The target is the 16S rRNA (guanine(966)-N(2))-methyltransferase RsmD from Peptoniphilus: MRVIAGTAKGFKLFSPKDESIRPTVDRVKESVYNILGQYFEGLDVLDLFAGSGANGIEFLSRGANLAIFIDASEEAIKIINKNLEHTKLKEKAQVFKMDYKRFLKTTNDKFNFIYLDPPFEDLHKYKTALRIIRERSLLKEKGLVIAEVEKTKKIDSEGYEMVQKRDYGNTSILFFEIL

The starting design is a 65-residue minibinder: SYAELPELTDEEYGRFYQIFAYQGDKLTPEEYAELRRIFRAHRANPMAAFLLRILEKAERAAKAQ

Computed backbone of the complex, before any changes:
């Protein structure tokens, strides 16, 4: 996967996934950033279930003030840090090896955007994350949750309004505001 | 005029979102009125409806002072 725009545009990110699939995913993601306004100066973001950190890194490359990267996997944390060093974006990043529920229940930070990309099979993680985000008011006013889901799946988003949906291959990207 | 177009693009909505949501304290009353007119003209689009809700919340907060 490559960084699409911003200060790290064109940088290739390390990832555990097969490289042959990456170019299609890159084109799908450009629409996300068009919908959100393309550049994010002064805004704070959370990459929950960060994986390679591609989502949070894209926000940082496009000028975000802070990105917090959460993943429970030691391998993911090593890849995120390597990608942040490679892209020279580490000074605006905070990277934590943590369970997502513990982070959401204990953080003192609030976010303009929260990216939610758990394993597609773990539908309960979408529901649990969305509930805690709402209950603890972790989304700043005017902010959105961006959820990446398998196209045919429905997630429980009680207390949210879907303001946009975009389908790309087998993936849907959902945009939620808190009611 | 954006209000007179049949539809807006994702890029146009995103630009309005960034300007309105995060630069709104720098907008003139005329610019606010034009944004309201644009969002109302396109209110069938969920993004325009979202932006209109943000505008309406700001107006209520200002009145509730």
């Amino acid at each position: 996967m490559r960084v699409i725009a911003g200060t790290a545009k064109g940088f290739k990110l390390f990832s555990p996934k097969d490289e042959s699939i990456r170019p299609t995913v890159d084109r799908v993601k450009e629409s996300v950033y068009n919908i959100l306004g393309q550049y994010f100066e002064g805004l704070d973001v959370l990459d929950l279930f960060a994986g390679s950190g591609a989502n949070g890194i894209e926000f940082l490359s496009r000028g975000a003030n802070l990105a917090i990267f959460i993943d429970a996997s030691e391998e993911a944390i090593k890849i995120i840090n390597k990608n942040l060093e490679h892209t020279k974006l580490k000074e605006k990043a905070q990277v934590f090896k943590m369970d997502y529920k513990r982070f959401l229940k204990t953080t003192n930070d609030k976010f303009n955007f929260i990216y939610l990309d758990p394993p597609f099979e773990d539908l309960h993680k979408y529901k649990t994350a969305l509930r805690i985000i709402r209950e603890r008011s972790l989304l700043k006013e005017k902010g959105l949750v961006i959820a990446e889901v398998e196209k045919t799946k429905k997630i429980d988003s009680e207390g949210y309004e879907m303001v946009q949906k975009r389908d790309y291959g087998n993936t849907s990207i959902l945009f939620f505001e808190i009611l | 005029s954006y209000a007179e177009l049949p539809e807006l693009t994702d890029e146009e909505y995103g630009r309005f979102y960034q300007i309105f949501a995060y630069q709104g304290d720098k907008l003139t009353p005329e610019e606010y009125a034009e944004l309201r007119r644009i969002f109302r003209a396109h209110r069938a689009n969920p993004m325009a409806a979202f932006l209109l809700r943000i505008l309406e919340k700001a107006e209520r907060a200002a009145k509730a002072q």

The site on RsmD combines a hydrophobic surface (Ile35, Leu36, Leu43, Phe113, Leu144 and Val163) with charged residues, including Lys142, Arg166 and Glu177. The binder faces it with helices 1 and 3. All structures and binding effects described here are model predictions, and experiments might show otherwise.

## Candidate 1: positions 14 and 17

The p.Gly14Tyr + p.Tyr17Met variant is predicted to bind far worse than the starting design. In binder helix 1, Gly14 grazes target residues 34–37, while Tyr17 packs against the target's Leu36, Phe113 and Leu144 and hydrogen-bonds to its Lys142 backbone. No reliable pose emerges, so crowding at position 14 and loss of the Tyr17 ring and hydroxyl both remain possible causes.

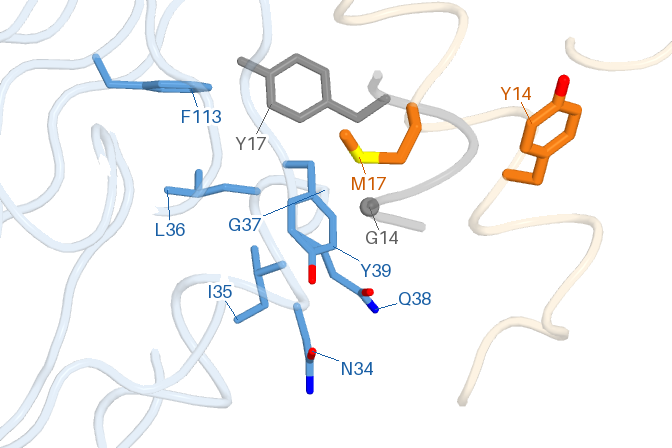
Swaps p.Gly14Tyr + p.Tyr17Met on the earlier pose, with old side chains gray, new ones orange and target residues, including Leu36 and Phe113, blue. These views use one predicted model apiece and draw its polar contacts as dashes; a bond that most other predictions lack is treated as absent in the text.

## Candidate 2: position 50

The p.Phe50Arg variant is expected to lose much of its affinity. Phe50, in binder helix 3, rests on target Leu144, Val163 and Glu177. The variant cannot be placed with confidence, plausibly because arginine's charge suits this largely nonpolar patch poorly.

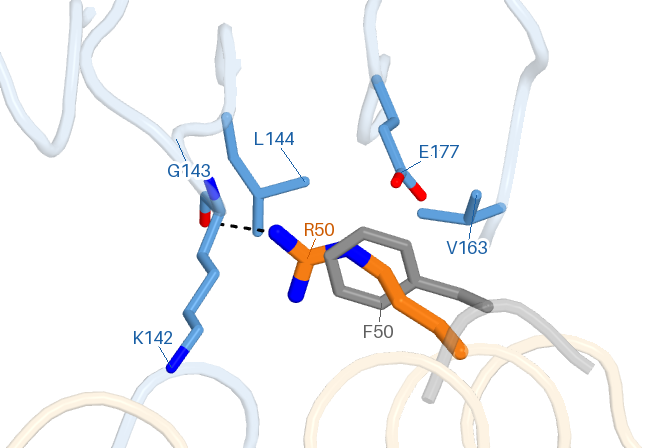
The p.Phe50Arg swap beside target Leu144, Val163 and Glu177.

## Candidate 3: positions 18 and 53

Placed in the running best, p.Gln18Trp + p.Arg53Asn shifts modelled binding sharply for the worse. Binder Gln18 hydrogen-bonds to the target's Leu36 backbone, and binder Arg53 forms a salt bridge with target Glu177. A bulky indole and a short, neutral amide may forfeit these links, although the new pose is uncertain.

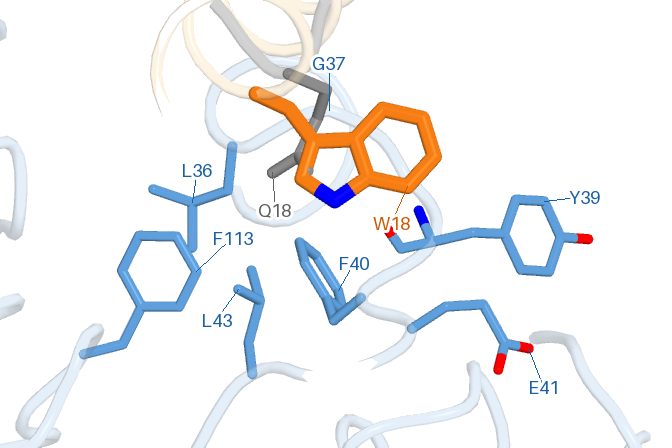
The p.Gln18Trp swap on the earlier pose, near target Leu36, Gly37 and Tyr39.

## Candidate 4: position 47

Here p.Met47Phe raises predicted binding, and the swap is carried forward. Met47, in binder helix 3, only brushes target Ile35, Val163 and Gln164. Phe47 packs against target Ile35, Leu144 and Val163 and makes a backbone-to-backbone hydrogen bond with Val163. The rigid ring probably fills this hydrophobic surface better than flexible methionine. Elsewhere, binder Tyr22 gains contact with target Asn112 and Phe113.

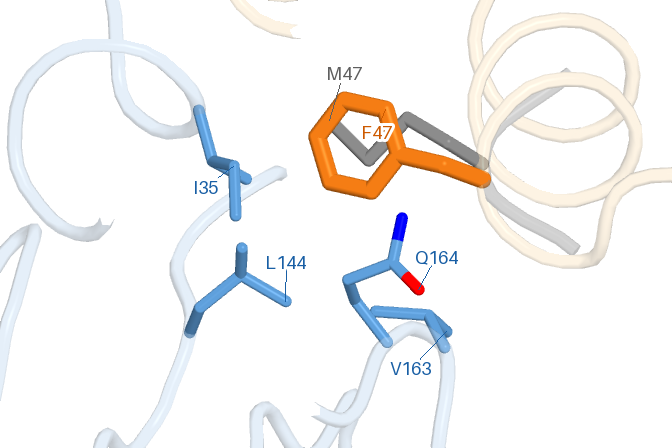
The p.Met47Phe swap among target Ile35, Leu144, Val163 and Gln164.

## Candidate 5: positions 11 and 53

Judged against the running best, the p.Glu11Ala + p.Arg53Met variant's computed hold is far looser. Binder Glu11 hydrogen-bonds to target Asn34, and binder Arg53 pairs with target Glu177. Neither nonpolar replacement can supply such an interaction, which may explain why no dependable pose is found.

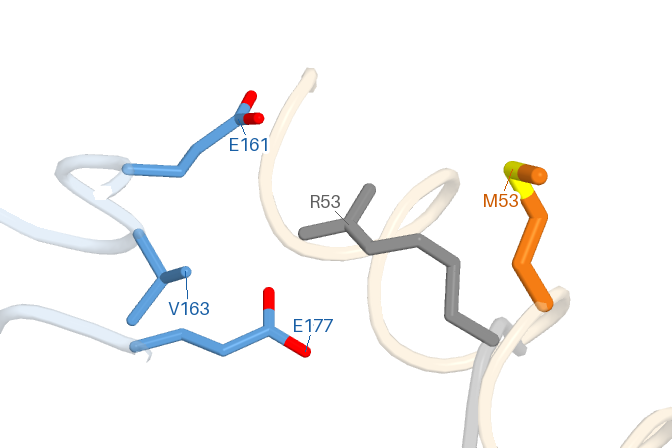
The p.Arg53Met swap on the earlier pose, near target Glu161 and Glu177.

## Candidate 6: positions 10 and 50

For p.Asp10Gln + p.Phe50Asn, the modelled interface binds far worse. Asp10, in binder helix 1, hydrogen-bonds to target Ser31 and forms a salt bridge with target Arg166. Glutamine removes that charge, while asparagine replaces the binder's Phe50 ring with a small polar group. The pose is unresolved, and either swap could be responsible.

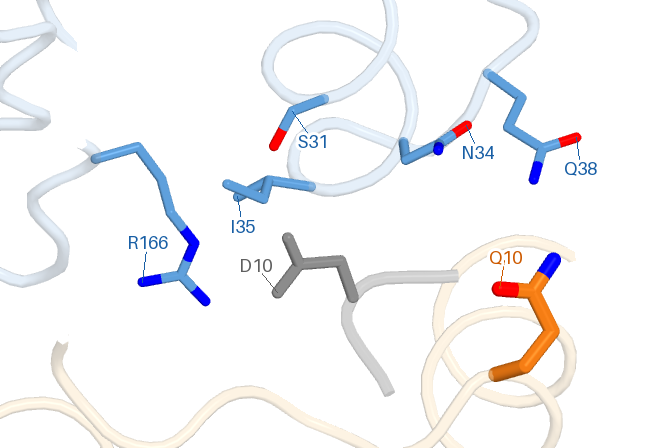
The p.Asp10Gln swap on the earlier pose, near target Ser31 and Arg166.

## Candidate 7: positions 18 and 47

The p.Gln18Leu + p.Phe47Glu variant is predicted to lose affinity heavily. In the running best, binder Gln18 hydrogen-bonds to the target's Tyr39 backbone, which a leucine side chain cannot do. Glutamate would also bring charge against target Ile35, Leu144 and Val163. Both explanations are inferences, as the variant has no trustworthy pose.

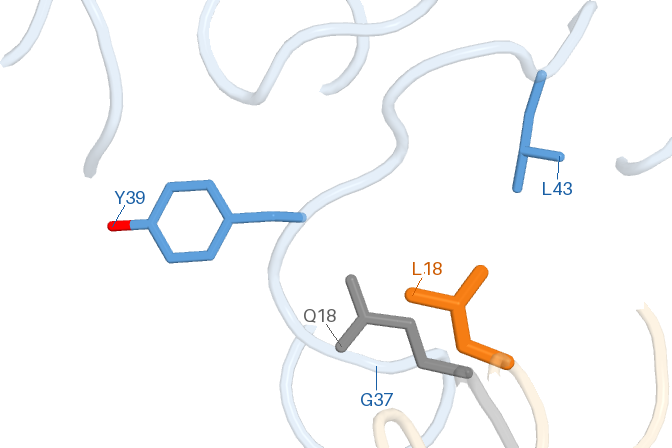
The p.Gln18Leu swap on the earlier pose, near target Gly37, Tyr39 and Leu43.

## Candidate 8: positions 21 and 53

Introduced into the running best, p.Ala21Asp + p.Arg53Leu shifts computed binding very unfavorably. Binder Ala21 lies against target Lys142, so aspartate might seem a natural partner, but leucine gives up the salt bridge to target Glu177. No convincing complex results, and the two effects cannot be separated.

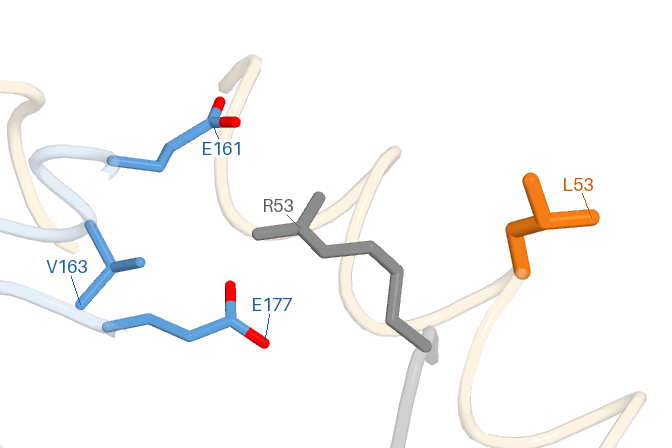
The p.Arg53Leu swap on the earlier pose, near target Val163 and Glu177.

## Candidate 9: position 50

Here p.Phe50Glu greatly lowers predicted binding and leaves the pose undetermined. A carboxylate replaces the ring covering target Leu144 and Val163, and may also repel target Glu177. Since arginine fares badly too, lost hydrophobic packing is a likelier common cause than the sign of the charge.

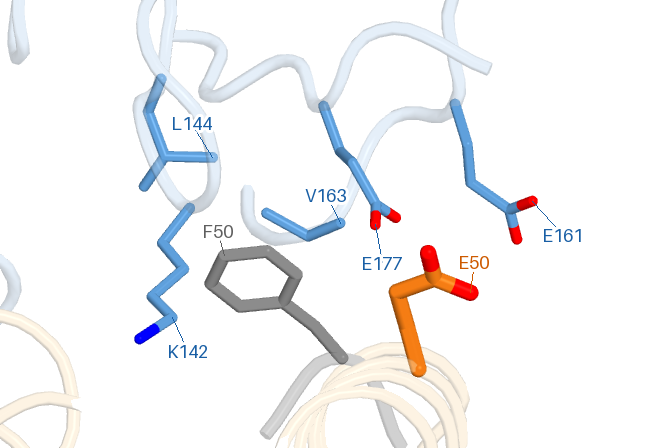
The p.Phe50Glu swap beside target Leu144, Val163 and Glu177.

## Candidate 10: position 10

Compared with the running best, the p.Asp10Arg variant's modelled grip is much looser. Binder Asp10 contacts target Ser31, Ile35 and Arg166, whereas Arg10 forms a salt bridge with target Glu177 in a different pose. Repulsion from Arg166 probably disfavors the original arrangement, and the new pairing does not appear to compensate.

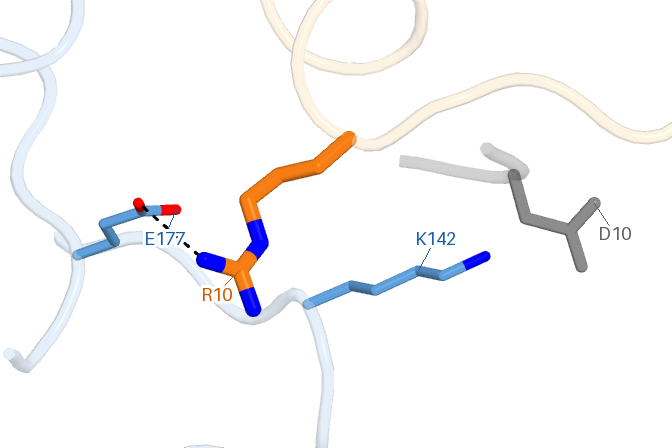
The p.Asp10Arg swap, with the old binder laid onto the new pose, near target Lys142 and Glu177.

## Candidate 11: position 54

For p.Ile54Leu, the interface is predicted to bind about as well as before, and the running best keeps Ile54. Both side chains rest against target Lys142, suggesting that this helix 3 contact tolerates either aliphatic shape.

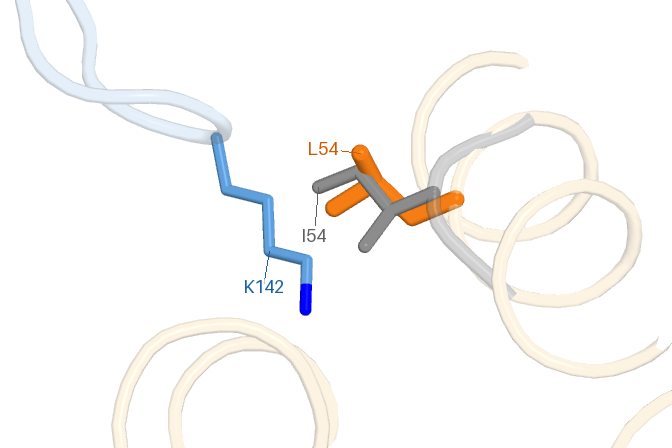
The p.Ile54Leu swap beside target Lys142.

## Candidate 12: position 14

The p.Gly14Leu variant is expected to suffer a large loss of affinity. Binder Gly14 makes only light contact with target Asn34, Ile35, Leu36 and Gly37, which could look like room to fill. Yet leucine yields no reliable pose, suggesting that helix 1 passes too close to accommodate it.

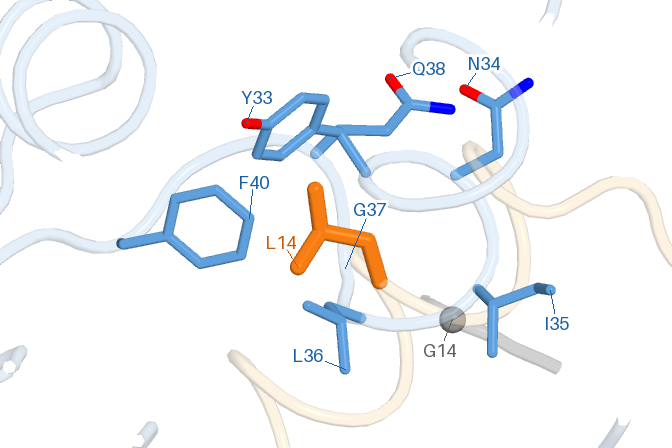
The p.Gly14Leu swap on the earlier pose, near target Asn34 through Gly37.

## Candidate 13: position 14

Placed in the running best, p.Gly14Lys shifts predicted binding steeply downward. The binder's light contact with target residues 34–37 gives way to an uncertain placement. Flexible, charged lysine fares like hydrophobic leucine, which points to size as the shared problem.

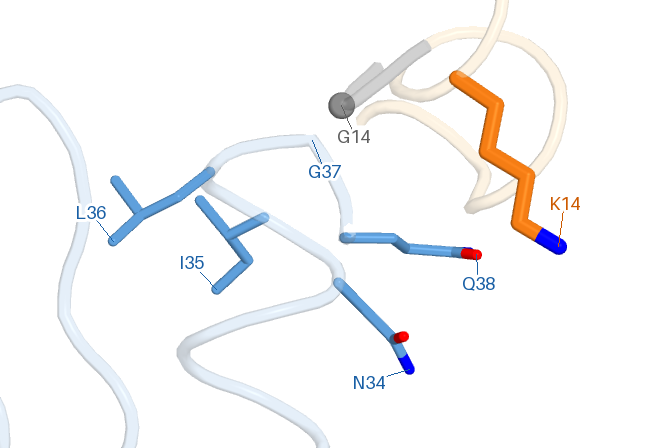
The p.Gly14Lys swap on the earlier pose, near target Asn34 through Gln38.

## Candidate 14: positions 17 and 47

Here p.Tyr17Glu + p.Phe47Ile severely lowers computed binding. Glutamate puts charge where binder Tyr17 meets target Leu36, Phe113 and Leu144, and isoleucine may cover target Ile35 and Val163 less fully than binder Phe47. With paired swaps and no settled pose, neither can be singled out.

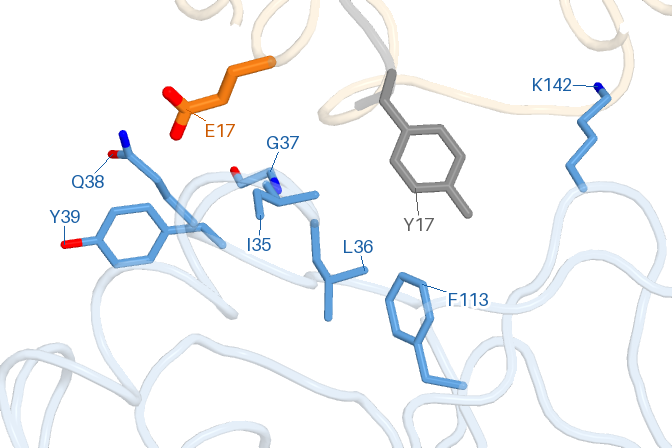
The p.Tyr17Glu swap on the earlier pose, near target Leu36, Phe113 and Lys142.

## Candidate 15: positions 20 and 21

Judged against the running best, the p.Phe20Leu + p.Ala21Leu variant's predicted hold is far firmer, and both swaps are kept. Binder Phe20 scarcely reaches target Lys142, whereas Leu20 hydrogen-bonds to it through the binder backbone. Binder Leu21 packs against the same lysine as alanine does, perhaps covering more of its aliphatic stem. Binder Tyr22 exchanges contacts with target Asn112, Phe113 and Lys142 for packing on target Glu41 and a hydrogen bond to its backbone. The gain cannot be assigned to either swap alone.

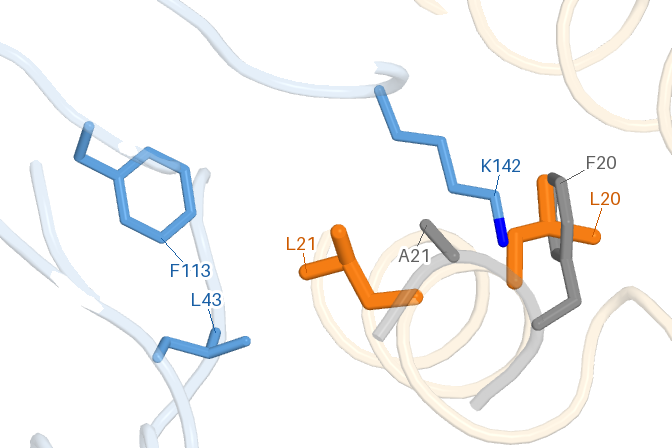
Swaps p.Phe20Leu + p.Ala21Leu beside target Leu43, Phe113 and Lys142.

## What the predictions favor

The highest-ranked design carries p.Phe20Leu + p.Ala21Leu + p.Met47Phe and is predicted to bind far better than the start: SYAELPELTDEEYGRFYQILLYQGDKLTPEEYAELRRIFRAHRANPFAAFLLRILEKAERAAKAQ

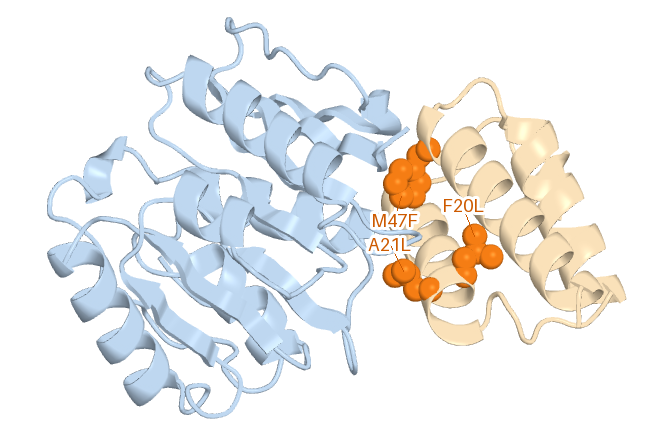
The final complex, with the target pale blue, the binder pale orange and side chains differing from the start as orange spheres.

The predictions favor aromatic binder residues over the target's hydrophobic surface: Tyr17 on Leu36, Phe113 and Leu144, Phe47 on Ile35 and Val163, and Phe50 on Leu144 and Val163. Around target Lys142, they favor leucines together at binder positions 20 and 21, with isoleucine or leucine at 54.

The preferred polar residues match their partners. Binder Asp10, Arg53 and Lys57 pair with target Arg166, Glu177 and Glu141, respectively, while binder Gln18 and Tyr22 hydrogen-bond to target backbone. Support for binder positions 17, 18 and 53 comes only from paired swaps, and positions 22 and 57 are never varied.

On the binder, the predictions argue most directly against a large side chain in place of Gly14, a charge of either sign at position 50, and a positive charge at position 10.